The starting design was a 65-residue minibinder modelled against the TY-Chap N-terminal domain-containing protein from Micrococcales.

Target: MTAEPTPAPEPTPAPGPATWSAWEDALVAAVRALPEEGSLVVAAPPAHARRARPAGAGRLTRLLGGARKRPLVPSARLVRVEDHLRGHWVGAERLGGRFPWTREEIDAVLAAGWHAPSAGDGEDFVRFWPDDVPQGPFLPEADARVAARALGATFRDVLGVTDDDLPVLRTP

Starting binder: SRYVVEIRVDRDKLKVRELKINGEDARPLSVRQSPSGMLKIQAKDADGDSLIIYVTRSGKVYVLR

Predicted structure:
């Protein structure tokens, strides 16, 4: 039998994915593992955080230096809805959401294939995968990969995220 | 928010029998059903603008422009 090893110095935590390809593989696996109504969050690197203006907070609160909202990191949330994956991309203040996207960035989100929020369906941009009728149970690998690539493209095209600091996957 | 969708579907025939958006008739163009029973409905609203409507088996409705 192998000898019991001497306790090593505190190991460095395992790094997350180092390439977009590895990141896509991780996202595909995470999405395909979602239970019904389960969700996961894909967050931009913290460097992309922006201060969000609180709803209802007036100019007076800011001028007096009162409590301020924390910086908000932009993110997507992916939710299993029966045999589809529903995506939420954090909504724009200009459209009733909470993130201070510029008009150019809003245009980029729409160009990446997201739908603008509609009344009664929340304030986030939304999308469903697969785009056509599913051919089988929730979410064959190919369809999950389309979704993962769409997420990656959105982070790259809207925020300029690079493989120096990839988006973080969080499971609830 | 106020966004009232009234929809009645014959799932056996995959036909929309009634579709109103905030009280105005919308025109369904297609109805497709997934293996789980989720419906994807393509439609035009009263102004002629395109909509995609998803209806879950439990009856939850999502509208995309």
């Amino acid at each position: 039998m192998t000898a019991e090893p001497t306790p090593a110095p505190e190991p460095t935590p395992a790094p997350g994915p180092a390439t977009w390809s590895a990141w896509e593989d991780a996202l595909v696996a995470a999405v395909r593992a979602l239970p019904e109504e389960g969700s996961l969050v894909v967050a931009a690197p913290p460097a992309h955080a922006r201060r969000a203006r609180p709803a209802g907070a007036g100019r007076l609160t800011r001028l007096l230096g009162g409590a301020r909202k924390r910086p908000l990191v932009p993110s997507a949330r992916l939710v299993r809805v029966e045999d589809h994956l529903r995506g939420h991309w954090v909504g724009a203040e200009r459209l009733g959401g909470r993130f201070p996207w510029t008009r150019e960035e809003i245009d980029a989100v729409l160009a990446a294939g997201w739908h603008a929020p509609s009344a009664g369906d929340g304030e986030d941009f939304v999308r469903f995968w697969p785009d056509d009728v599913p051919q089988g149970p929730f979410l064959p690998e190919a369809d999950a990969r389309v979704a993962a690539r769409a997420l990656g493209a959105t982070f790259r095209d809207v925020l300029g995220v690079t493989d120096d600091d990839l988006p973080v996957l969080r499971t609830p | 928010s106020r966004y009232v969708v009234e929809i009645r579907v014959d799932r056996d025939k995959l036909k929309v029998r009634e579709l109103k958006i905030n009280g105005e008739d919308a025109r369904p163009l297609s109805v497709r059903q997934s293996p789980s029973g989720m419906l994807k409905i393509q439609a035009k609203d009263a102004d002629g603008d395109s909509l995609i409507i998803y209806v879950t088996r439990s009856g939850k409705v999502y509208v995309l422009r």

The binder rested its strands against the target's strands and loops. Its Met38, Tyr54, Tyr62 and Leu64 gathered around the target's Phe128. Its Ser34, Ser36 and Arg57 hydrogen-bonded to the target's Glu82–Asp83 loop, and its Arg32 formed a salt bridge with the target's Asp132.

All structures and outcomes here were computed, and none was tested by experiment. Each variant was built from, and compared with, the best design so far, called the reference. Swaps always refer to the binder.

## M38W and Y62H

Together, M38W and Y62H gave a far poorer predicted binder. Met38, on a strand, had touched the target's Val81, Glu82, His84 and Phe128. Tryptophan exchanged Phe128 for Pro134, while His62 kept tyrosine's partners, the target's Arg86 and Phe128. The binder's Ser34 and Ser36 each lost a hydrogen bond, so the bulky indole may have disturbed their loop, though neither swap was isolated.

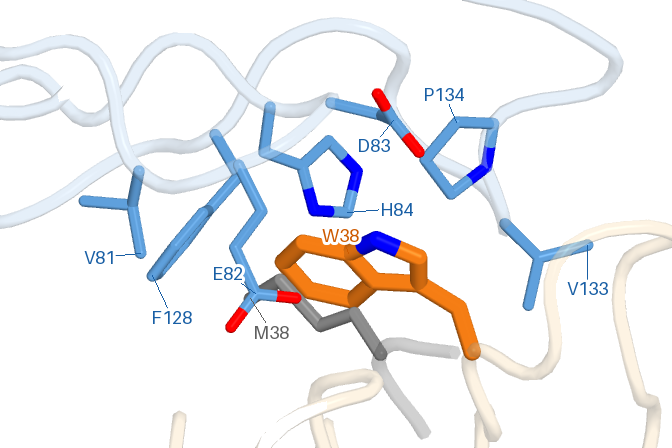
M38W near the target's Val81, His84, Phe128 and Pro134, with the old side chain gray, the new one orange and target residues blue. Here and below, any dashes link polar atoms that lie close in one sampled model; the text follows the consensus of the predictions, so the two can differ.

## Y54W and R57K

The modelled interaction got weaker with Y54W and R57K. Tyr54 had leaned on the target's Phe128, and tryptophan also reached His84 and Asp131 through Val133. Lys57 kept the backbone hydrogen bond to the target's Glu82. However, the binder's Ser34 lost its bond to Asp83 and Met38 left Val81, suggesting that the larger ring displaced its neighbors.

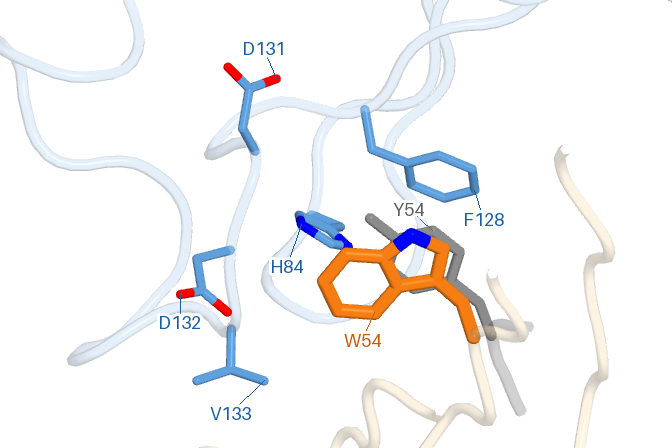
Y54W beside the target's His84, Phe128 and Asp131 through Val133.

## G37R and Y62W

Combining G37R with Y62W was predicted to be harmful. Gly37 had grazed the target's Glu82, and arginine found no lasting partner. Trp62 added the target's Val81, Gly120 and Asp121 to tyrosine's contacts, but the binder's Ser34 and Ser36 lost hydrogen bonds. Glycine allows backbone shapes that other residues resist, so replacing it may have strained the adjoining loop.

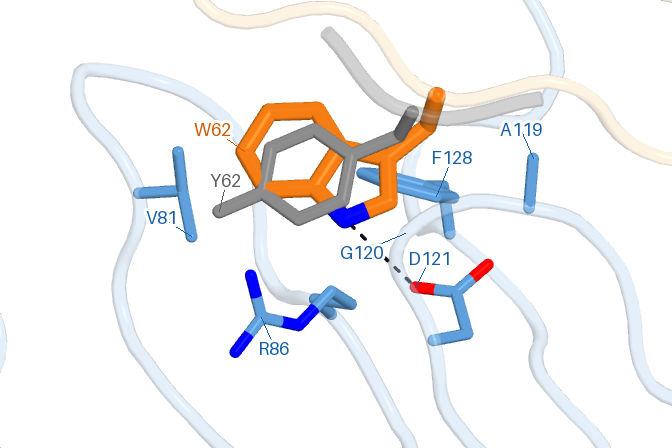
Y62W with the target's Val81, Arg86, Gly120, Asp121 and Phe128.

## K40R and R57L

K40R with R57L was predicted to be tolerated, without a gain. Like lysine, Arg40 hydrogen-bonded to the backbone of the target's Asp131, and it also touched Asp132 and Val133. Leu57 lay against the target's Glu82 and kept its backbone bond, which apparently needed no positive charge. The reference stayed.

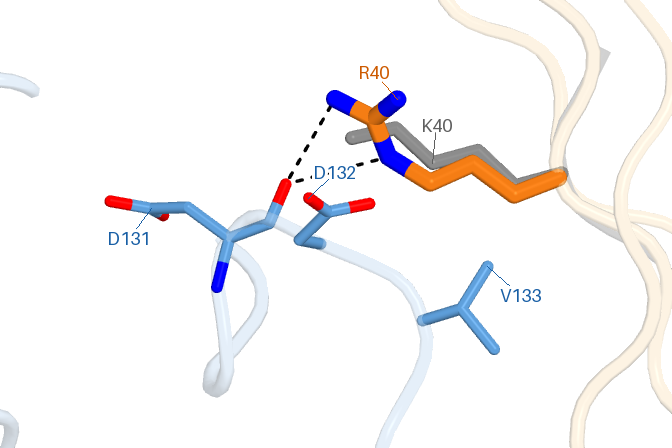
K40R next to the target's Asp131, Asp132 and Val133.

## R32K

R32K alone made a poorer predicted binder. Lysine preserved this strand position's contact with the target's Val133 but lost the salt bridge to Asp132. Arginine's longer reach and broad guanidinium group may have suited this edge of the site better than charge alone.

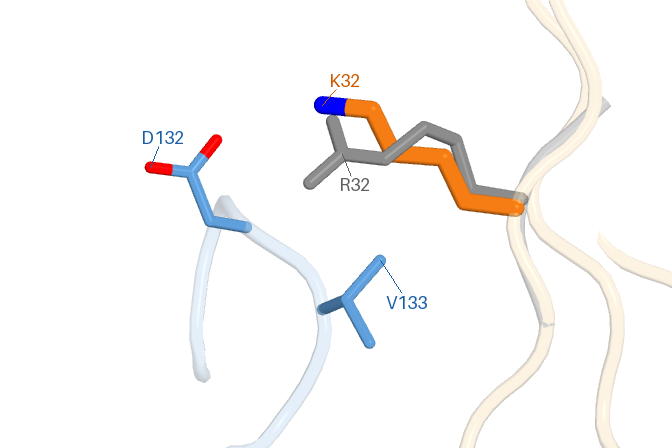
R32K near the target's Asp132 and Val133.

## R32S, S36Y, V63G and L64Q

The combination of R32S, S36Y, V63G and L64Q was predicted to be severely damaging, and the binder could not be placed reliably. The swaps removed the arginine facing the target's Asp132, enlarged a small loop residue, made a strand more flexible and put a polar group where leucine had met the target's Phe128. Any of these could have contributed.

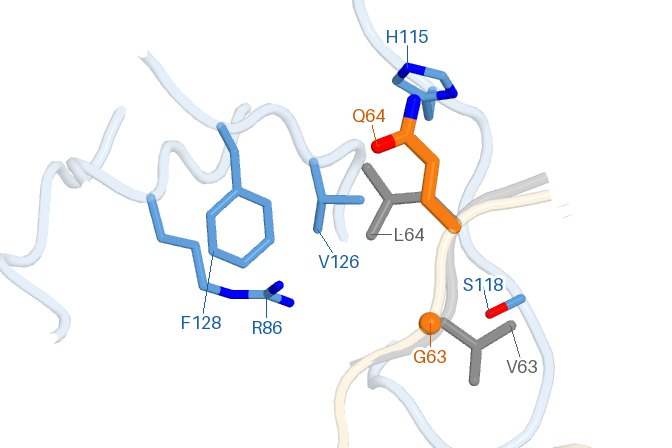
L64Q and V63G near the target's His115, Ser118, Val126 and Phe128, with the variant laid onto the earlier design's pose.

## L64Y and R65E

With L64Y and R65E, the modelled interaction got much weaker. Tyr64 touched the target's His115, Val126 and Phe128 just as leucine had, and Glu65 kept the backbone bond to His115, so the contacts did not explain the drop. A poorly fitting ring or an added negative charge near an acidic surface were both possibilities.

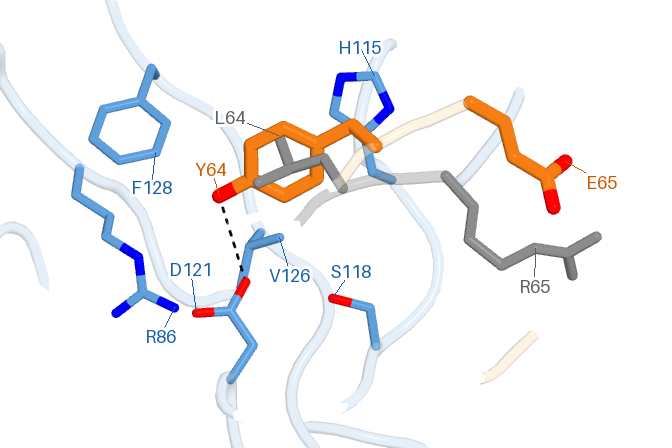
L64Y and R65E by the target's His115, Ser118, Val126 and Phe128.

## R57K

On its own, R57K was predicted to be advantageous, and it became the reference. This loop residue made the same backbone hydrogen bond to the target's Glu82 before and after, leaving the gain unexplained. The result did point to Y54W as the likely liability when the two swaps had been paired.

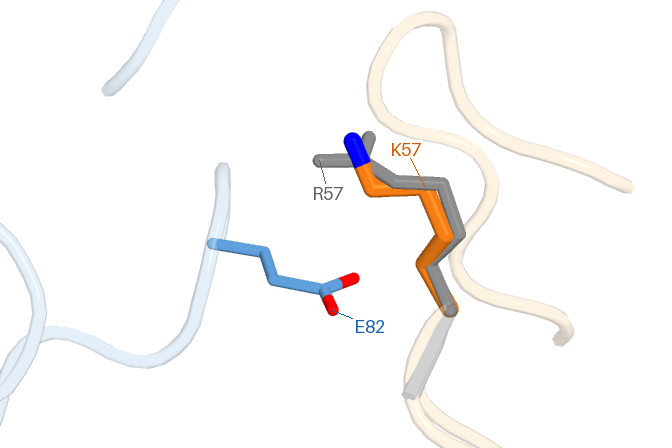
R57K beside the target's Glu82.

## Q33K

Q33K left the modelled interaction essentially unchanged and was not kept. Glutamine and lysine each only brushed the target's Val133. This strand position seemed too peripheral for a new charge to matter.

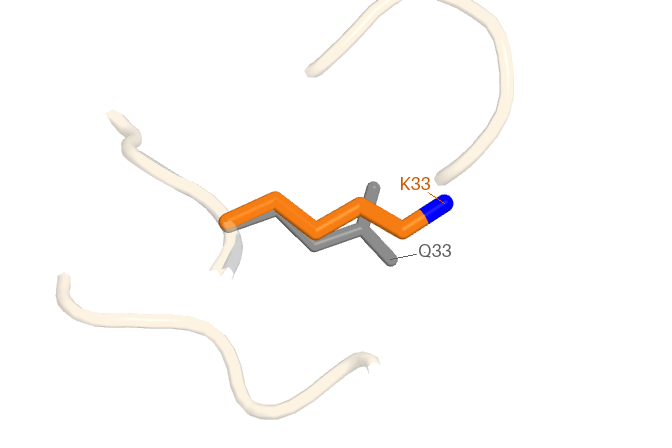
Q33K, with no target residue close enough to be drawn.

## R32W, S36N, Y54F and R65N

A much poorer predicted binder came from R32W, S36N, Y54F and R65N, with no dependable placement on the target. In the reference, Arg32 had touched the target's Val133, though its salt bridge no longer appeared, and Ser36 had bonded to Glu82 and Asp83. Losing two positive charges or crowding that loop might have mattered, but the swaps could not be separated.

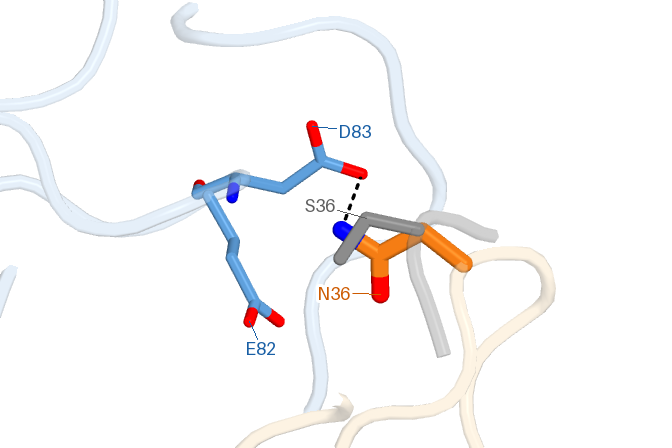
S36N near the target's Glu82 and Asp83.

## R32N, Q33G, S36L and V61T

Swapping in R32N, Q33G, S36L and V61T was predicted to be very harmful. The binder shifted, and Leu36 merely skimmed the target's Gln135 where serine had gripped Glu82 and Asp83. Asn32 and Gly33 hardly reached the target's Val133, while position 61 remained out of contact. Leucine may have been too large for the loop, although the other swaps clouded that reading.

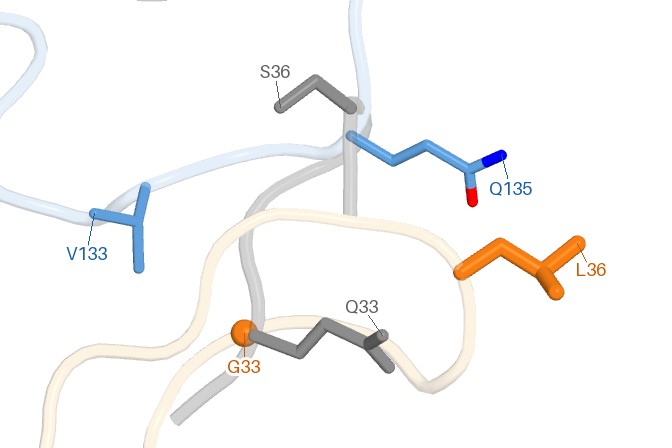
S36L and Q33G near the target's Val133 and Gln135, with the old binder laid onto the new pose.

## M38R

The single swap M38R made the modelled interaction far weaker. Arginine formed salt bridges with the target's Glu82 and Asp83 but abandoned methionine's contacts with Val81 and His84. The binder's Ser34 also lost its hold on Asp83 and Pro134. The new charge pairs apparently could not repay the loss of a snug nonpolar fit.

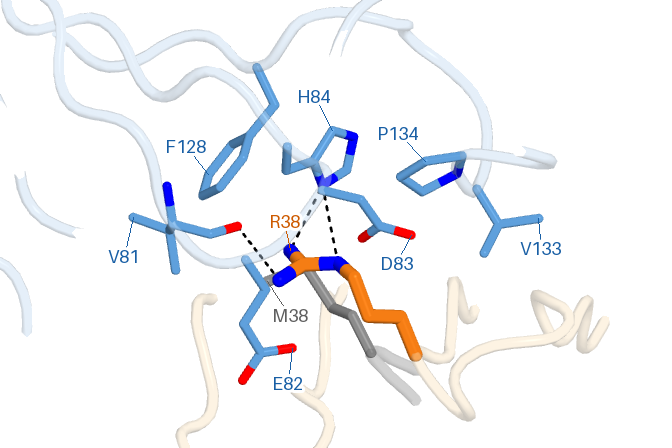
M38R among the target's Val81, Glu82, Asp83, His84 and Pro134.

## Y3R and L64T

Y3R plus L64T was predicted to be highly damaging. Tyr3, in a loop, had rested on the target's Ser118 and Ala119, which arginine only grazed. Thr64 retained the target's His115 but lost Val126 and Phe128. Threonine was probably too short and polar to cover that hydrophobic pair, though both swaps reduced contact.

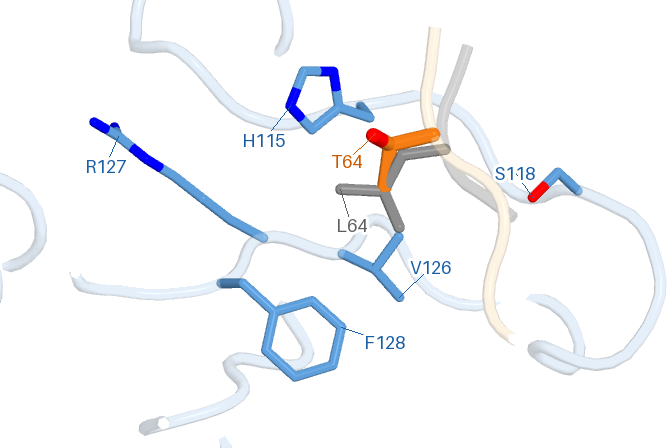
L64T facing the target's His115, Val126 and Phe128.

## L64K

L64K by itself produced a far poorer predicted binder, with no trustworthy bound arrangement. Leucine had extended from its strand to cover the target's Val126 and Phe128 beside His115. Burying a charged amine there would be costly, and this isolated swap gave the clearest evidence that the position favored a nonpolar side chain.

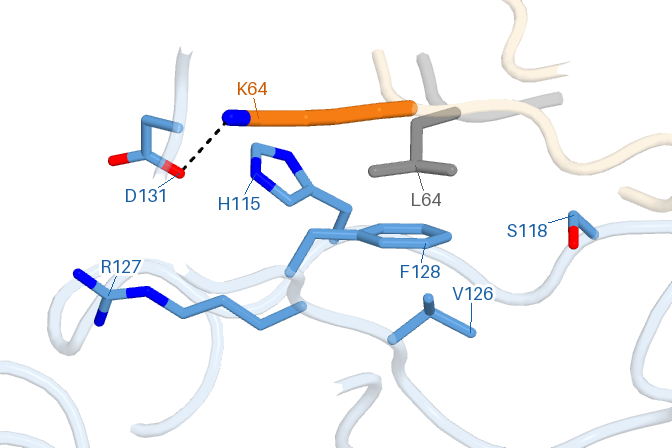
L64K near the target's His115, Val126 and Phe128.

## S36A and T56S

The modelled interaction got stronger with S36A and T56S, and both were carried forward. Ala36 gave up serine's side-chain hydrogen bonds to the target's Glu82 and Asp83 but kept the backbone bond to Asp83. Ser56 only brushed the target's Val81 and Glu82, where threonine had pressed on Glu82. Smaller side chains may have let the binder settle more comfortably, and the Ser36 hydroxyl appeared dispensable.

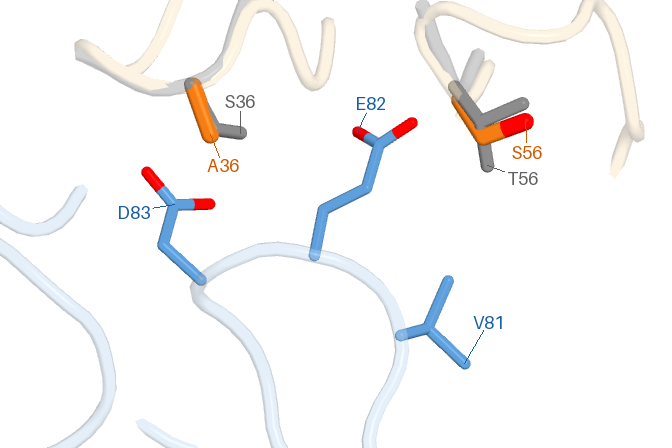
S36A and T56S alongside the target's Val81, Glu82 and Asp83.

## R2N

R2N was predicted to be harmless but brought no benefit, so the reference stood. Neither side chain at this loop position held on to the target. A salt bridge appeared elsewhere, between the binder's Lys60 and the target's Glu37, without changing the outcome.

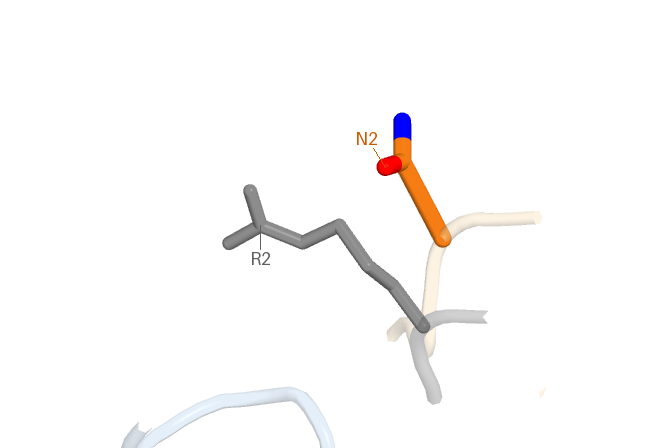
R2N, with no target residue near enough to be drawn.

## Y3D, Q42R, S58K and Y62W

Y3D, Q42R, S58K and Y62W together made a better predicted binder, which became the reference. Asp3 hydrogen-bonded to the target's Ser118 through both backbone and side chain, where tyrosine had simply rested. Lys58 replaced a glancing serine contact with a salt bridge to the target's Glu37 and a backbone bond to Glu82. Position 42 stayed out of contact.

Trp62 extended tyrosine's coverage to the target's Gly120 and Asp121, hydrogen-bonding to the latter, and the binder's Val63 moved its backbone bond from Ser118 to Ala119. No swap could take sole credit, particularly since Y62W had also appeared in a poorer variant with G37R.

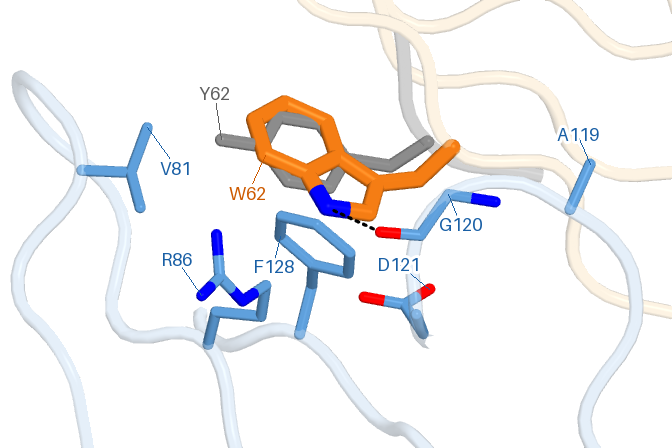
Y62W against the target's Val81, Arg86, Gly120, Asp121 and Phe128.

## R2Y and M38F

R2Y with M38F was predicted to be damaging. Tyr2 leaned on the target's Ser118, which arginine had only skimmed, and Phe38 added Glu82 and Phe128 to methionine's Val81 and His84. Yet the binder's Asp3 and Val63 lost their backbone bonds to the target's Ser118 and Ala119. Either ring could have nudged the binder out of alignment.

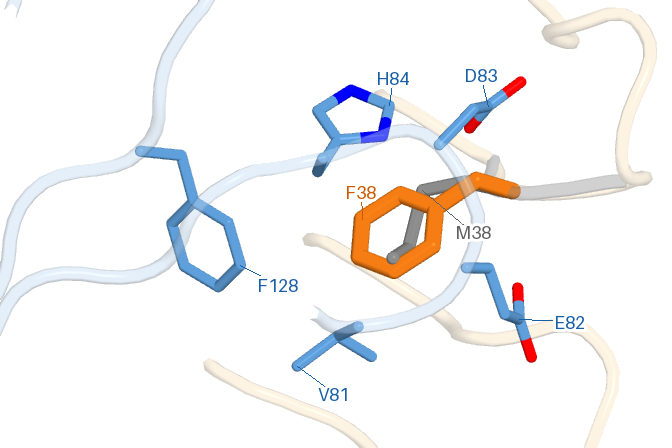
M38F near the target's Val81, Glu82, His84 and Phe128.

## The resulting design and its target

The best design carried Y3D, S36A, Q42R, T56S, R57K, S58K and Y62W. It was a far better predicted binder than the start, with a confidently modelled interface.

Final binder: SRDVVEIRVDRDKLKVRELKINGEDARPLSVRQSPAGMLKIRAKDADGDSLIIYVSKKGKVWVLR

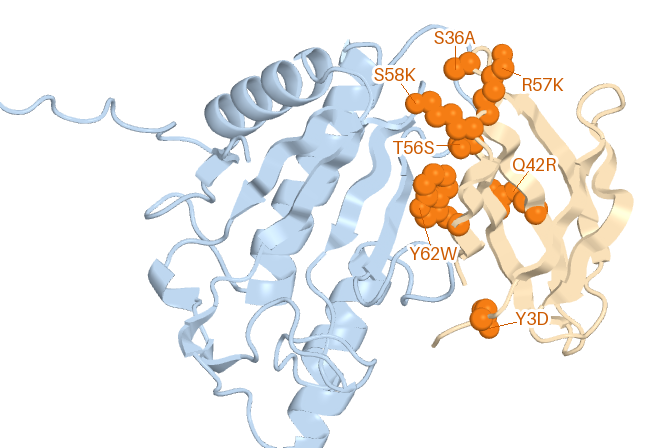
The whole final complex, with the target pale blue, the binder pale orange and side chains that differ from the start as orange spheres.

The predictions favored a well-fitted, mostly nonpolar center. The binder's Leu64 covered the target's Val126 and Phe128, flexible Met38 met Val81 and His84, and aromatic residues at binder positions 54 and 62 flanked Phe128. Every variant that replaced Leu64 or Met38 fared worse, with isolated charged swaps especially costly, and tryptophan at 54 also looked unfavorable.

Around that center, the predictions favored small residues at binder positions 36 and 56, with Ser34 and the backbones of 36, 57 and 58 bonding to the target's Glu82–Asp83 loop. Arginine was preferred to lysine at 32, and lysine to arginine at 57. Asp3 facing the target's Ser118 and Lys58 facing its Glu37 were favored as part of a group. The changes to avoid were buried charge and extra bulk that gained contacts while breaking hydrogen bonds elsewhere.